# Reshaping a minibinder against a Fusarium EthD domain protein

Our target is an EthD domain-containing protein from Fusarium solani, represented by this sequence: MTYTVVMLVYRNPQMTPDQFKDHYENKHIPLMKDLLGASFPLSHSRRYILRSDADGKHAATIVAGTQADFEFDCVSELKFESEADFQSMSALLSSAENSATVGEDCMAFMDPGKTKMVVLGEVNITSS

We start from this 71-residue minibinder: KLTEEEAREVLEREAYKLLRHLRKLPYVIRRYRQFLRMLAKILRHFGLDEVSDDLEDFIDEADREERRRRQ

Here is the predicted structure of the unmutated complex.
Amino acid sequence: MTYTVVMLVYRNPQMTPDQFKDHYENKHIPLMKDLLGASFPLSHSRRYILRSDADGKHAATIVAGTQADFEFDCVSELKFESEADFQSMSALLSSAENSATVGEDCMAFMDPGKTKMVVLGEVNITSS
Amino acid sequence: KLTEEEAREVLEREAYKLLRHLRKLPYVIRRYRQFLRMLAKILRHFGLDEVSDDLEDFIDEADREERRRRQ
Repeated sequence: MTYTVVMLVYRNPQMTPDQFKDHYENKHIPLMKDLLGASFPLSHSRRYILRSDADGKHAATIVAGTQADFEFDCVSELKFESEADFQSMSALLSSAENSATVGEDCMAFMDPGKTKMVVLGEVNITSS
Repeated sequence: KLTEEEAREVLEREAYKLLRHLRKLPYVIRRYRQFLRMLAKILRHFGLDEVSDDLEDFIDEADREERRRRQ
């Protein structure tokens, strides 16, 4: 039985959306793959909110809802083979050896204080 | 692969080791304290309430000391 965690990731307010994406893709993910090795999730997806560059506000492209509903910048999905694998990853990230390196990297591009994490229930996919 | 209970025990052990390490280097904690608060939430999710409380208390005390120095 797989175990899936969704993160609503908020960018560091000192970054633009493009800088946030660049760091997440080109610094954070490679760092996590290197540190975690076999404890890296089965998959780690990133789905970025589409934002405008007009006027410097980086407004989300809203179909329904409000800007306040979409203050996060990325929906990340982490899939694990089991809950124990999520615990094992967490243990590596919280270790005295790794926590400063991981924490400093996270603070550079995201806002951990605002970031939300939720465990998904059953996942069903229908395709054409 | 570890069982769920074995994995939780490893996580608890590592969290206590981290806390002991942080107490030796309180200056560094200020640089990534929000990440540590997120770790505390993960610990609580797995039922490790005691070490989660201890970590949050440590972070709160560090915040109070910083405010006192700024006065």

The site is mostly helical, running from target Glu83 to Gly113, with strand residues Tyr3 and Met117 alongside. From the binder's first helix, Ala7, Leu11 and Leu18 lie along a surface rich in alanine and serine. From its third, Phe35 rests near target Gly103 and Phe46 against target Phe86. Throughout, Tyr3 and residues numbered above 80 are the target's, and the others are the binder's.

Every structure and binding outcome we will see is a computer prediction, not a measurement. We compare each mutant with the parent, the best design so far.

## Leucine 2 to tyrosine, glutamate 14 to valine

Leu2 grazes target Ala84 and Ser88, while Glu14 rests on Ala91. Changing both is strongly disfavored by the calculation, which finds no reliable binding pose. Valine branches close to the backbone and suits helices poorly, so it may unsettle the first helix, but the bulky tyrosine could also be responsible.

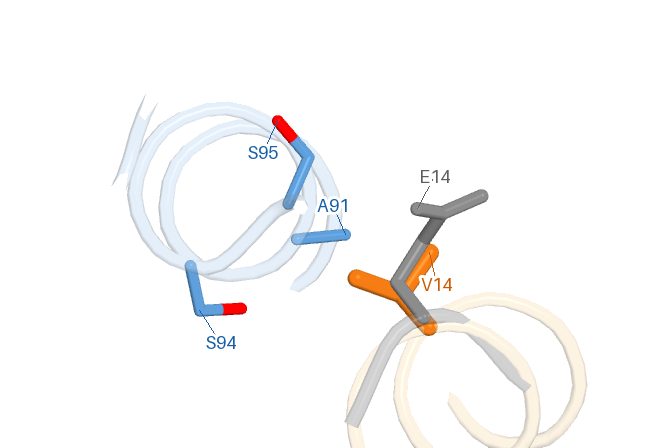
Glutamate 14 to valine beside target Ala91, Ser94 and Ser95, with the old side chain gray, the new one orange and the target blue. Each close-up shows one of several predicted models, with close polar atoms joined by dashes; the description keeps to bonds found in a majority of the models.

## Arginine 31 to glycine

Arg31 sits in a loop and forms a salt bridge with target Glu104. Removing its side chain is predicted to improve binding, and this mutant becomes the parent. Gly31 only brushes Met107, but neighboring Tyr32 now lies against Glu104. Perhaps glycine's backbone freedom lets the loop settle in a way that outweighs an exposed charge pair.

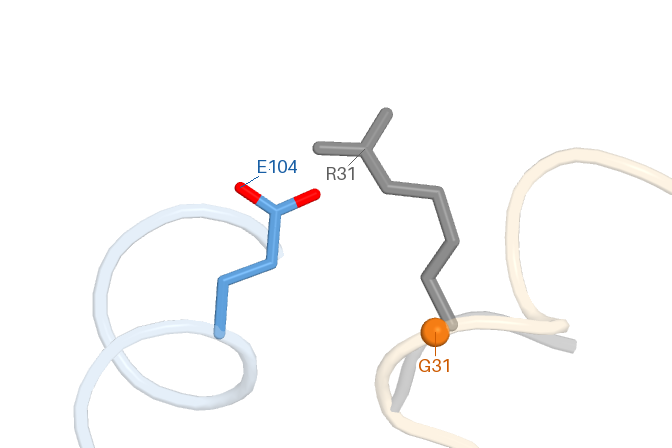
Arginine 31 to glycine, with target Glu104.

## Alanine 7 to isoleucine, phenylalanine 46 to isoleucine

Ala7 sits against target Ala84 and Gln87, and Phe46 covers Glu83, Phe86 and Gln87. By the model, this mutant is far less likely to bind, and its placement is uncertain. Crowding at position 7 and loss of the ring at 46 are both plausible causes.

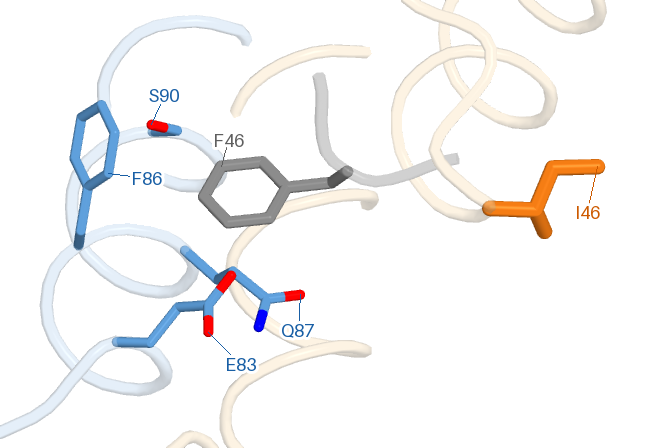
Phenylalanine 46 to isoleucine, laid onto the parent's pose near target Glu83, Phe86 and Gln87.

## Glutamate 14 to asparagine, phenylalanine 46 to alanine

Here we alter Glu14, on target Ala91, together with the ring beside Phe86. The pair is predicted to impair binding. Asn14 hydrogen-bonds to the Ala91 backbone, but Ala46 scarcely reaches Gln87, and Ala7 loses its contact there. The new bond probably cannot repay the lost packing.

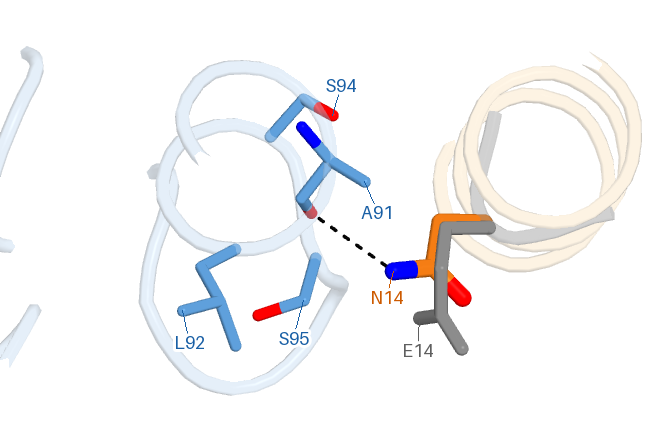
Glutamate 14 to asparagine near target Ala91, Leu92, Ser94 and Ser95.

## Histidine 21 to arginine, phenylalanine 35 to leucine

His21 touches target Ala96, and Phe35 lies over Val102, Gly103 and Cys106. These changes are predicted to be severely damaging, and no dependable complex emerges. A glycine leaves a shallow hollow on the target's helix, which a flat ring may fill better than leucine does, though we cannot clear the arginine.

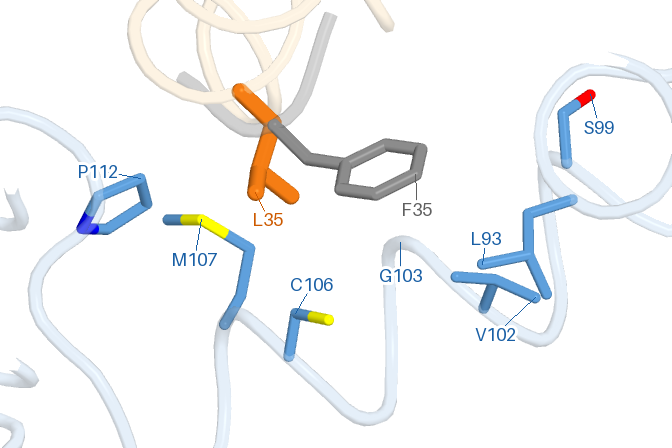
Phenylalanine 35 to leucine among target Val102, Gly103 and Cys106.

## Lysine 17 to methionine, glycine 31 to leucine

Both positions are peripheral: Lys17 skims target Ala96, and Gly31 skims Met107. The calculation disfavors this mutant. The new side chains make only glancing contacts, and Tyr32 comes off Glu104. That fits a loop that prefers glycine, although Met17 may contribute.

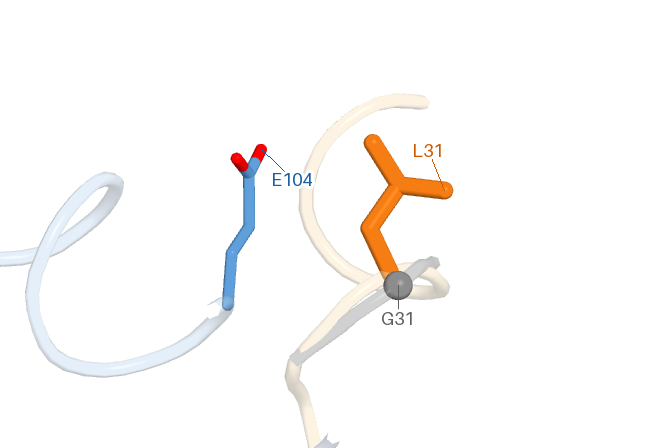
Glycine 31 to leucine, with target Glu104.

## Glycine 31 to valine, phenylalanine 35 to histidine

Gly31 lies just within reach of target Met107, and Phe35 covers the Gly103 patch. Binding becomes much less likely, by the model, with no convincing pose to inspect. Valine may restrict the loop, and histidine may be too small and polar for the patch.

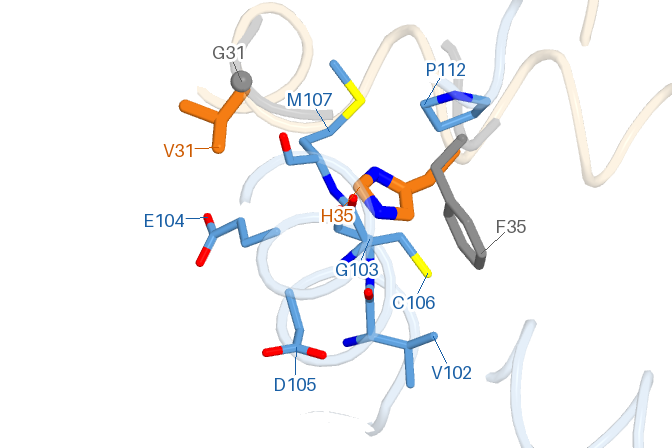
Glycine 31 to valine and phenylalanine 35 to histidine, laid onto the parent's pose near target Gly103, Cys106 and Met107.

## Alanine 7 to glutamate

Now we change only Ala7, whose methyl group meets target Ala84 and Gln87. The result is strongly disfavored by the calculation, and the binder cannot be placed with confidence. The likely explanation is that the helices approach too closely here to admit a longer, charged side chain.

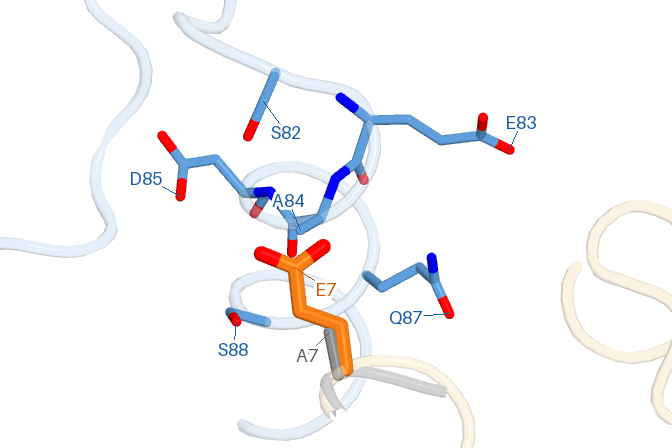
Alanine 7 to glutamate, laid onto the parent's pose near target Glu83, Ala84 and Gln87.

## Glutamine 34 to arginine

Gln34, on the third helix, leans on target Met107 and Pro112. Arginine is predicted to be tolerated, without gain, so the parent stays. It keeps Met107 and trades Pro112 for a salt bridge with Asp111, apparently an even exchange.

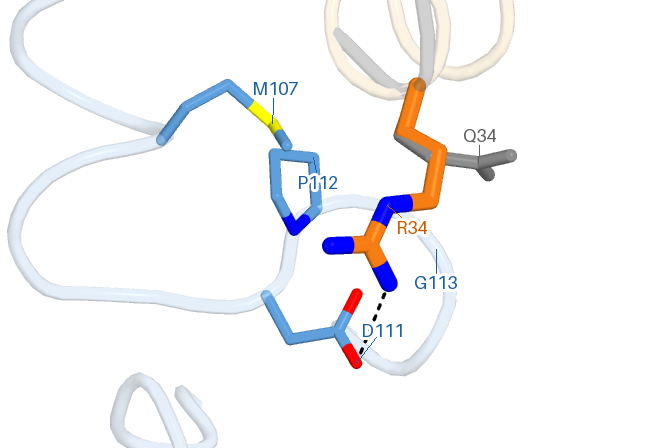
Glutamine 34 to arginine beside target Met107, Asp111 and Pro112.

## Glutamate 14 to lysine, phenylalanine 46 to asparagine

We reverse the charge resting on target Ala91 and replace the ring on Glu83, Phe86 and Gln87 with a small amide. Together, the changes are predicted to impair binding severely. There is no trustworthy pose. Lost nonpolar packing may matter, but the mutant with Ala46 suffers less, so size alone is unlikely to explain it.

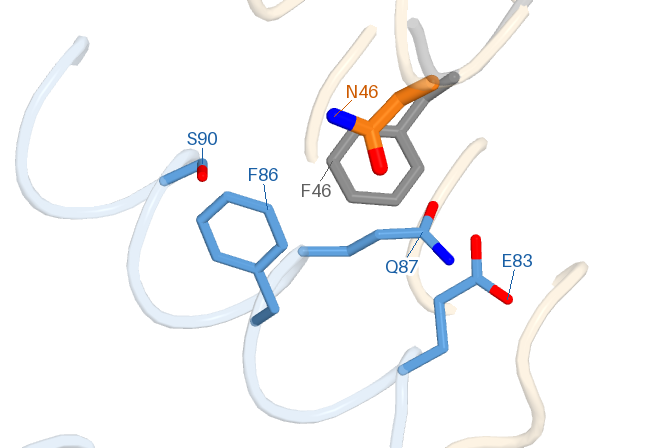
Phenylalanine 46 to asparagine, laid onto the parent's pose near target Glu83, Phe86 and Gln87.

## Leucine 11 to isoleucine

Leu11 nestles against target Ser90 and Ala91. With its isomer in place, the model finds the design far less likely to bind and settles on no clear arrangement. Size and hydrophobicity hardly change, so shape is the probable cause: branching nearer the backbone may obstruct the close fit between helices.

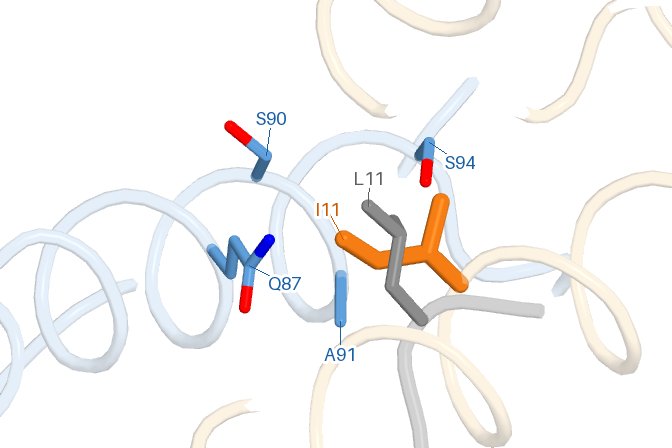
Leucine 11 to isoleucine near target Gln87, Ser90, Ala91 and Ser94.

## Lysine 1 to arginine, tyrosine 32 to phenylalanine

Lys1 pairs with target Glu81 and Asp85, while Tyr32 contacts Ala100, Gly103 and Glu104. This combination is predicted to be damaging. Arg1 keeps both salt bridges and adds a hydrogen bond to Ser82, and Phe32 exchanges Glu104 for Ser99 and Met107. Ile29 gains Met107, but Gln34 loses it, and Glu4 loses a backbone hydrogen bond to Gln87. The rearrangement may cost more than it adds.

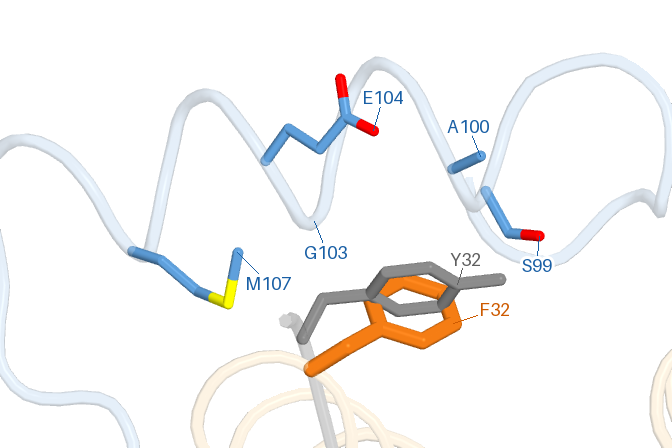
Tyrosine 32 to phenylalanine among target Ser99, Ala100, Gly103, Glu104 and Met107.

## Arginine 8 to lysine, phenylalanine 46 to leucine

Arg8 hydrogen-bonds through its backbone to target Gln87, which Phe46 touches along with Glu83 and Phe86. The calculation strongly disfavors the mutant. Yet both replacements keep those partners, and Ile42 gains Phe86, although Glu4 loses its bond to Gln87. The contacts do not readily explain so large a drop.

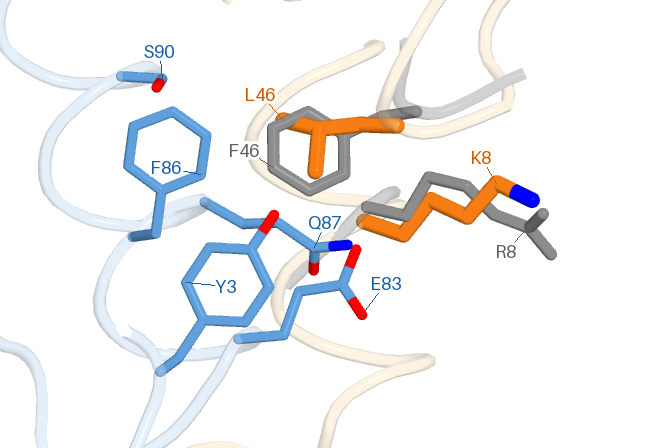
Arginine 8 to lysine and phenylalanine 46 to leucine near target Glu83, Phe86 and Gln87.

## Glutamate 4 to aspartate, leucine 43 to tyrosine

Glu4 sits near the like charge of target Glu83, its backbone bonded to Gln87. Leu43 has no lasting target contact. The pair is predicted to be advantageous, and we carry both forward in a new parent.

Asp4 keeps the Gln87 bond, packs against Glu83 despite their charges, and hydrogen-bonds to the Ala84 backbone. Tyr43 reaches Ser94 with another hydrogen bond. A short carboxylate may suit the exposed backbone at the start of a target helix, while tyrosine offers reach and a hydroxyl that leucine lacks. Either or both could account for the gain.

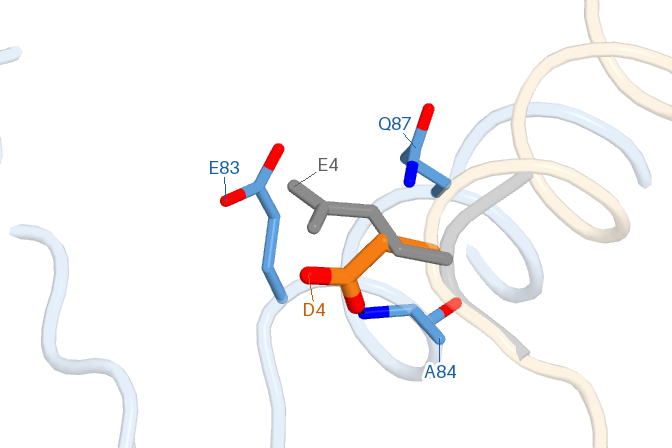
Glutamate 4 to aspartate beside target Glu83, Ala84 and Gln87.

## Arginine 8 to tyrosine, phenylalanine 46 to glutamine

Both old residues meet target Gln87, and Phe46 also covers Glu83 and Phe86. By the model, this mutant is less likely to bind. Tyr8 retains the backbone bond, and Gln46 hydrogen-bonds to Gln87 and touches Phe86, but leaves Glu83. Asp4 also loses Glu83 and Ala84, suggesting that this end of the interface loosens.

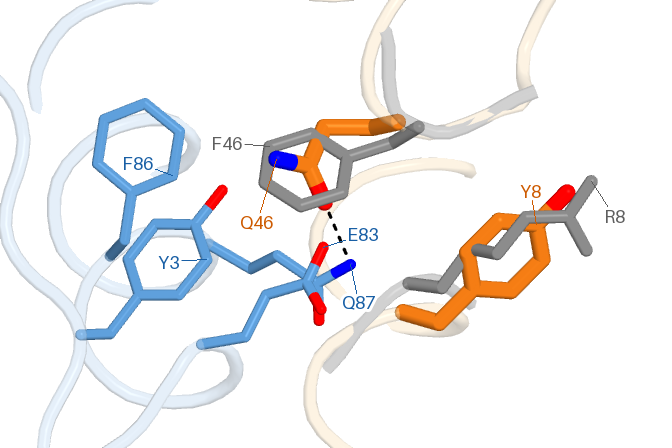
Arginine 8 to tyrosine and phenylalanine 46 to glutamine near target Glu83, Phe86 and Gln87.

## Tyrosine 32 to glutamine, glutamine 34 to lysine

In this parent, Tyr32 rests on target Ala100 and Gly103, and Gln34 on Met107, Pro112 and Gly113. Predicted binding is about the same, so neither change is kept. Gln32 stays on Gly103 and bonds to the Ala100 backbone, while Lys34 preserves the packing and adds a salt bridge to Asp111. Again that bridge brings no evident benefit, perhaps because water competes for it.

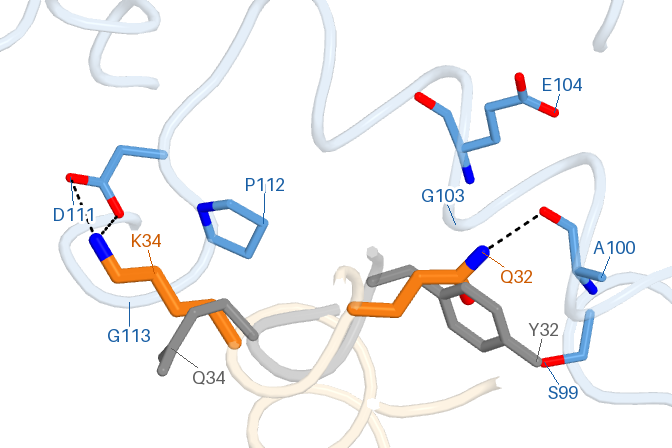
Tyrosine 32 to glutamine and glutamine 34 to lysine near target Ala100, Gly103, Asp111 and Pro112.

## Arginine 8 to lysine, isoleucine 29 to lysine

Arg8 makes its backbone bond to target Gln87, and Ile29, on the second helix, has no regular partner. The two lysines are predicted to be tolerated, and the parent stands. Lys8 keeps the bond, presumably because it needs no particular side chain. Lys29 just grazes Glu104, and Tyr32 gains hydrogen bonds to Ser99 and Ala100 as Gln34 loses Gly113.

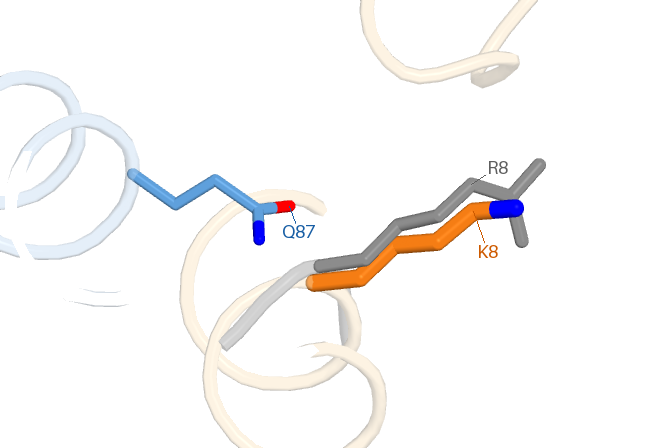
Arginine 8 to lysine, with target Gln87.

## Aspartate 4 to methionine, tyrosine 32 to isoleucine

Asp4 engages target Glu83, Ala84 and Gln87, while Tyr32 covers Ala100 and Gly103. Replacing them is predicted to be highly damaging. Met4 touches Glu83 and Ala84 but makes neither hydrogen bond, and Ile32 shifts toward Glu104 and Met107. Although some contacts appear elsewhere, Arg8 loses Gln87 and Leu18 loses Ser94, so the first helix may be poorly seated.

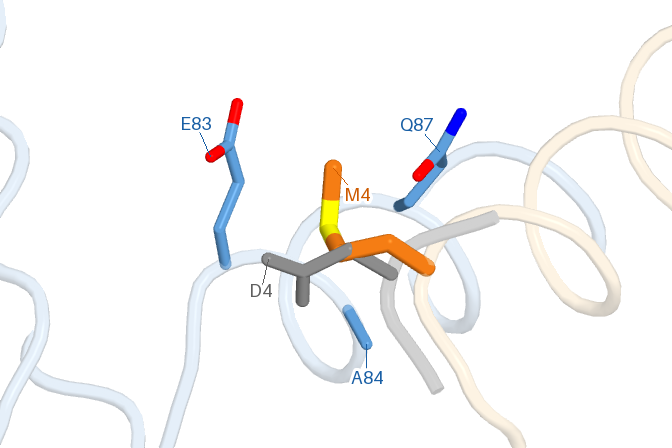
Aspartate 4 to methionine beside target Glu83, Ala84 and Gln87.

## Arginine 8 to lysine, glutamate 9 to alanine

Arg8 bonds to target Gln87, whereas Glu9 makes no consistent contact. The calculation is essentially indifferent, and we keep the parent. Lys8 retains the backbone bond, though Asp4 stops packing against Glu83. With lysine tolerated twice, Leu46 becomes the likelier cause of the earlier drop that involved Lys8, albeit in a different parent.

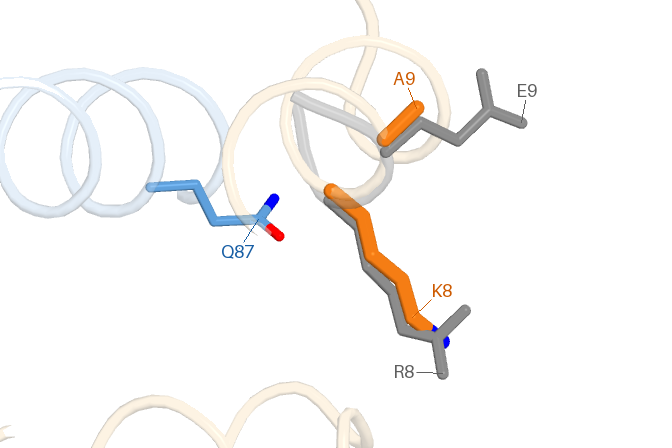
Arginine 8 to lysine and glutamate 9 to alanine, with target Gln87.

## The resulting design and what the target wants

The best design carries arginine 31 to glycine, glutamate 4 to aspartate and leucine 43 to tyrosine. By the model, it is far more likely to bind than our starting design, and its interface is predicted with confidence.

Its sequence is: KLTDEEAREVLEREAYKLLRHLRKLPYVIRGYRQFLRMLAKIYRHFGLDEVSDDLEDFIDEADREERRRRQ

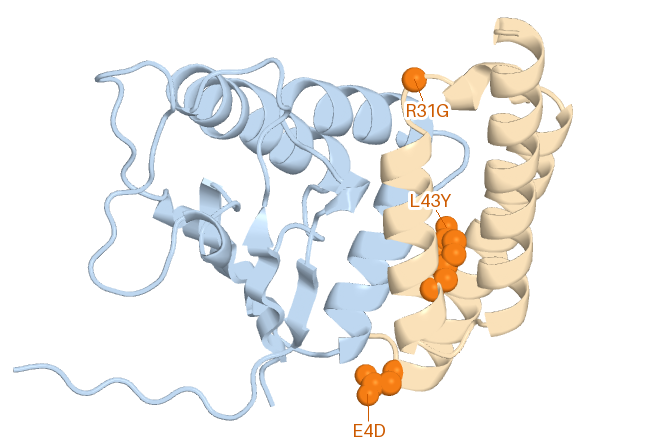
The whole complex, with the target pale blue, the binder pale orange and the side chains that differ from the start as orange spheres.

Along the binder's first helix, the predictions favor a close fit: a small alanine at 7 against target Ala84 and Gln87, and leucine at 11 against Ser90 and Ala91. Single changes make these our clearest lessons. On the third helix, they favor phenylalanine at 35 over Gly103 and at 46 beside Phe86. Every mutant replacing either ring fares worse, though each carries a second change.

Around that core, the predictions favor glycine at 31 and, as a pair, aspartate at 4 and tyrosine at 43, hydrogen-bonded to target Ala84 and Ser94. Positions 8, 9, 29 and 34 allow some variation, while results at 32 are mixed.

They argue against a long, charged residue at 7, branching near the backbone at 11, and giving up either phenylalanine. Extra salt bridges at the rim bring no predicted gain, so the better prospect for this target is a snug nonpolar core flanked by well-placed hydrogen bonds.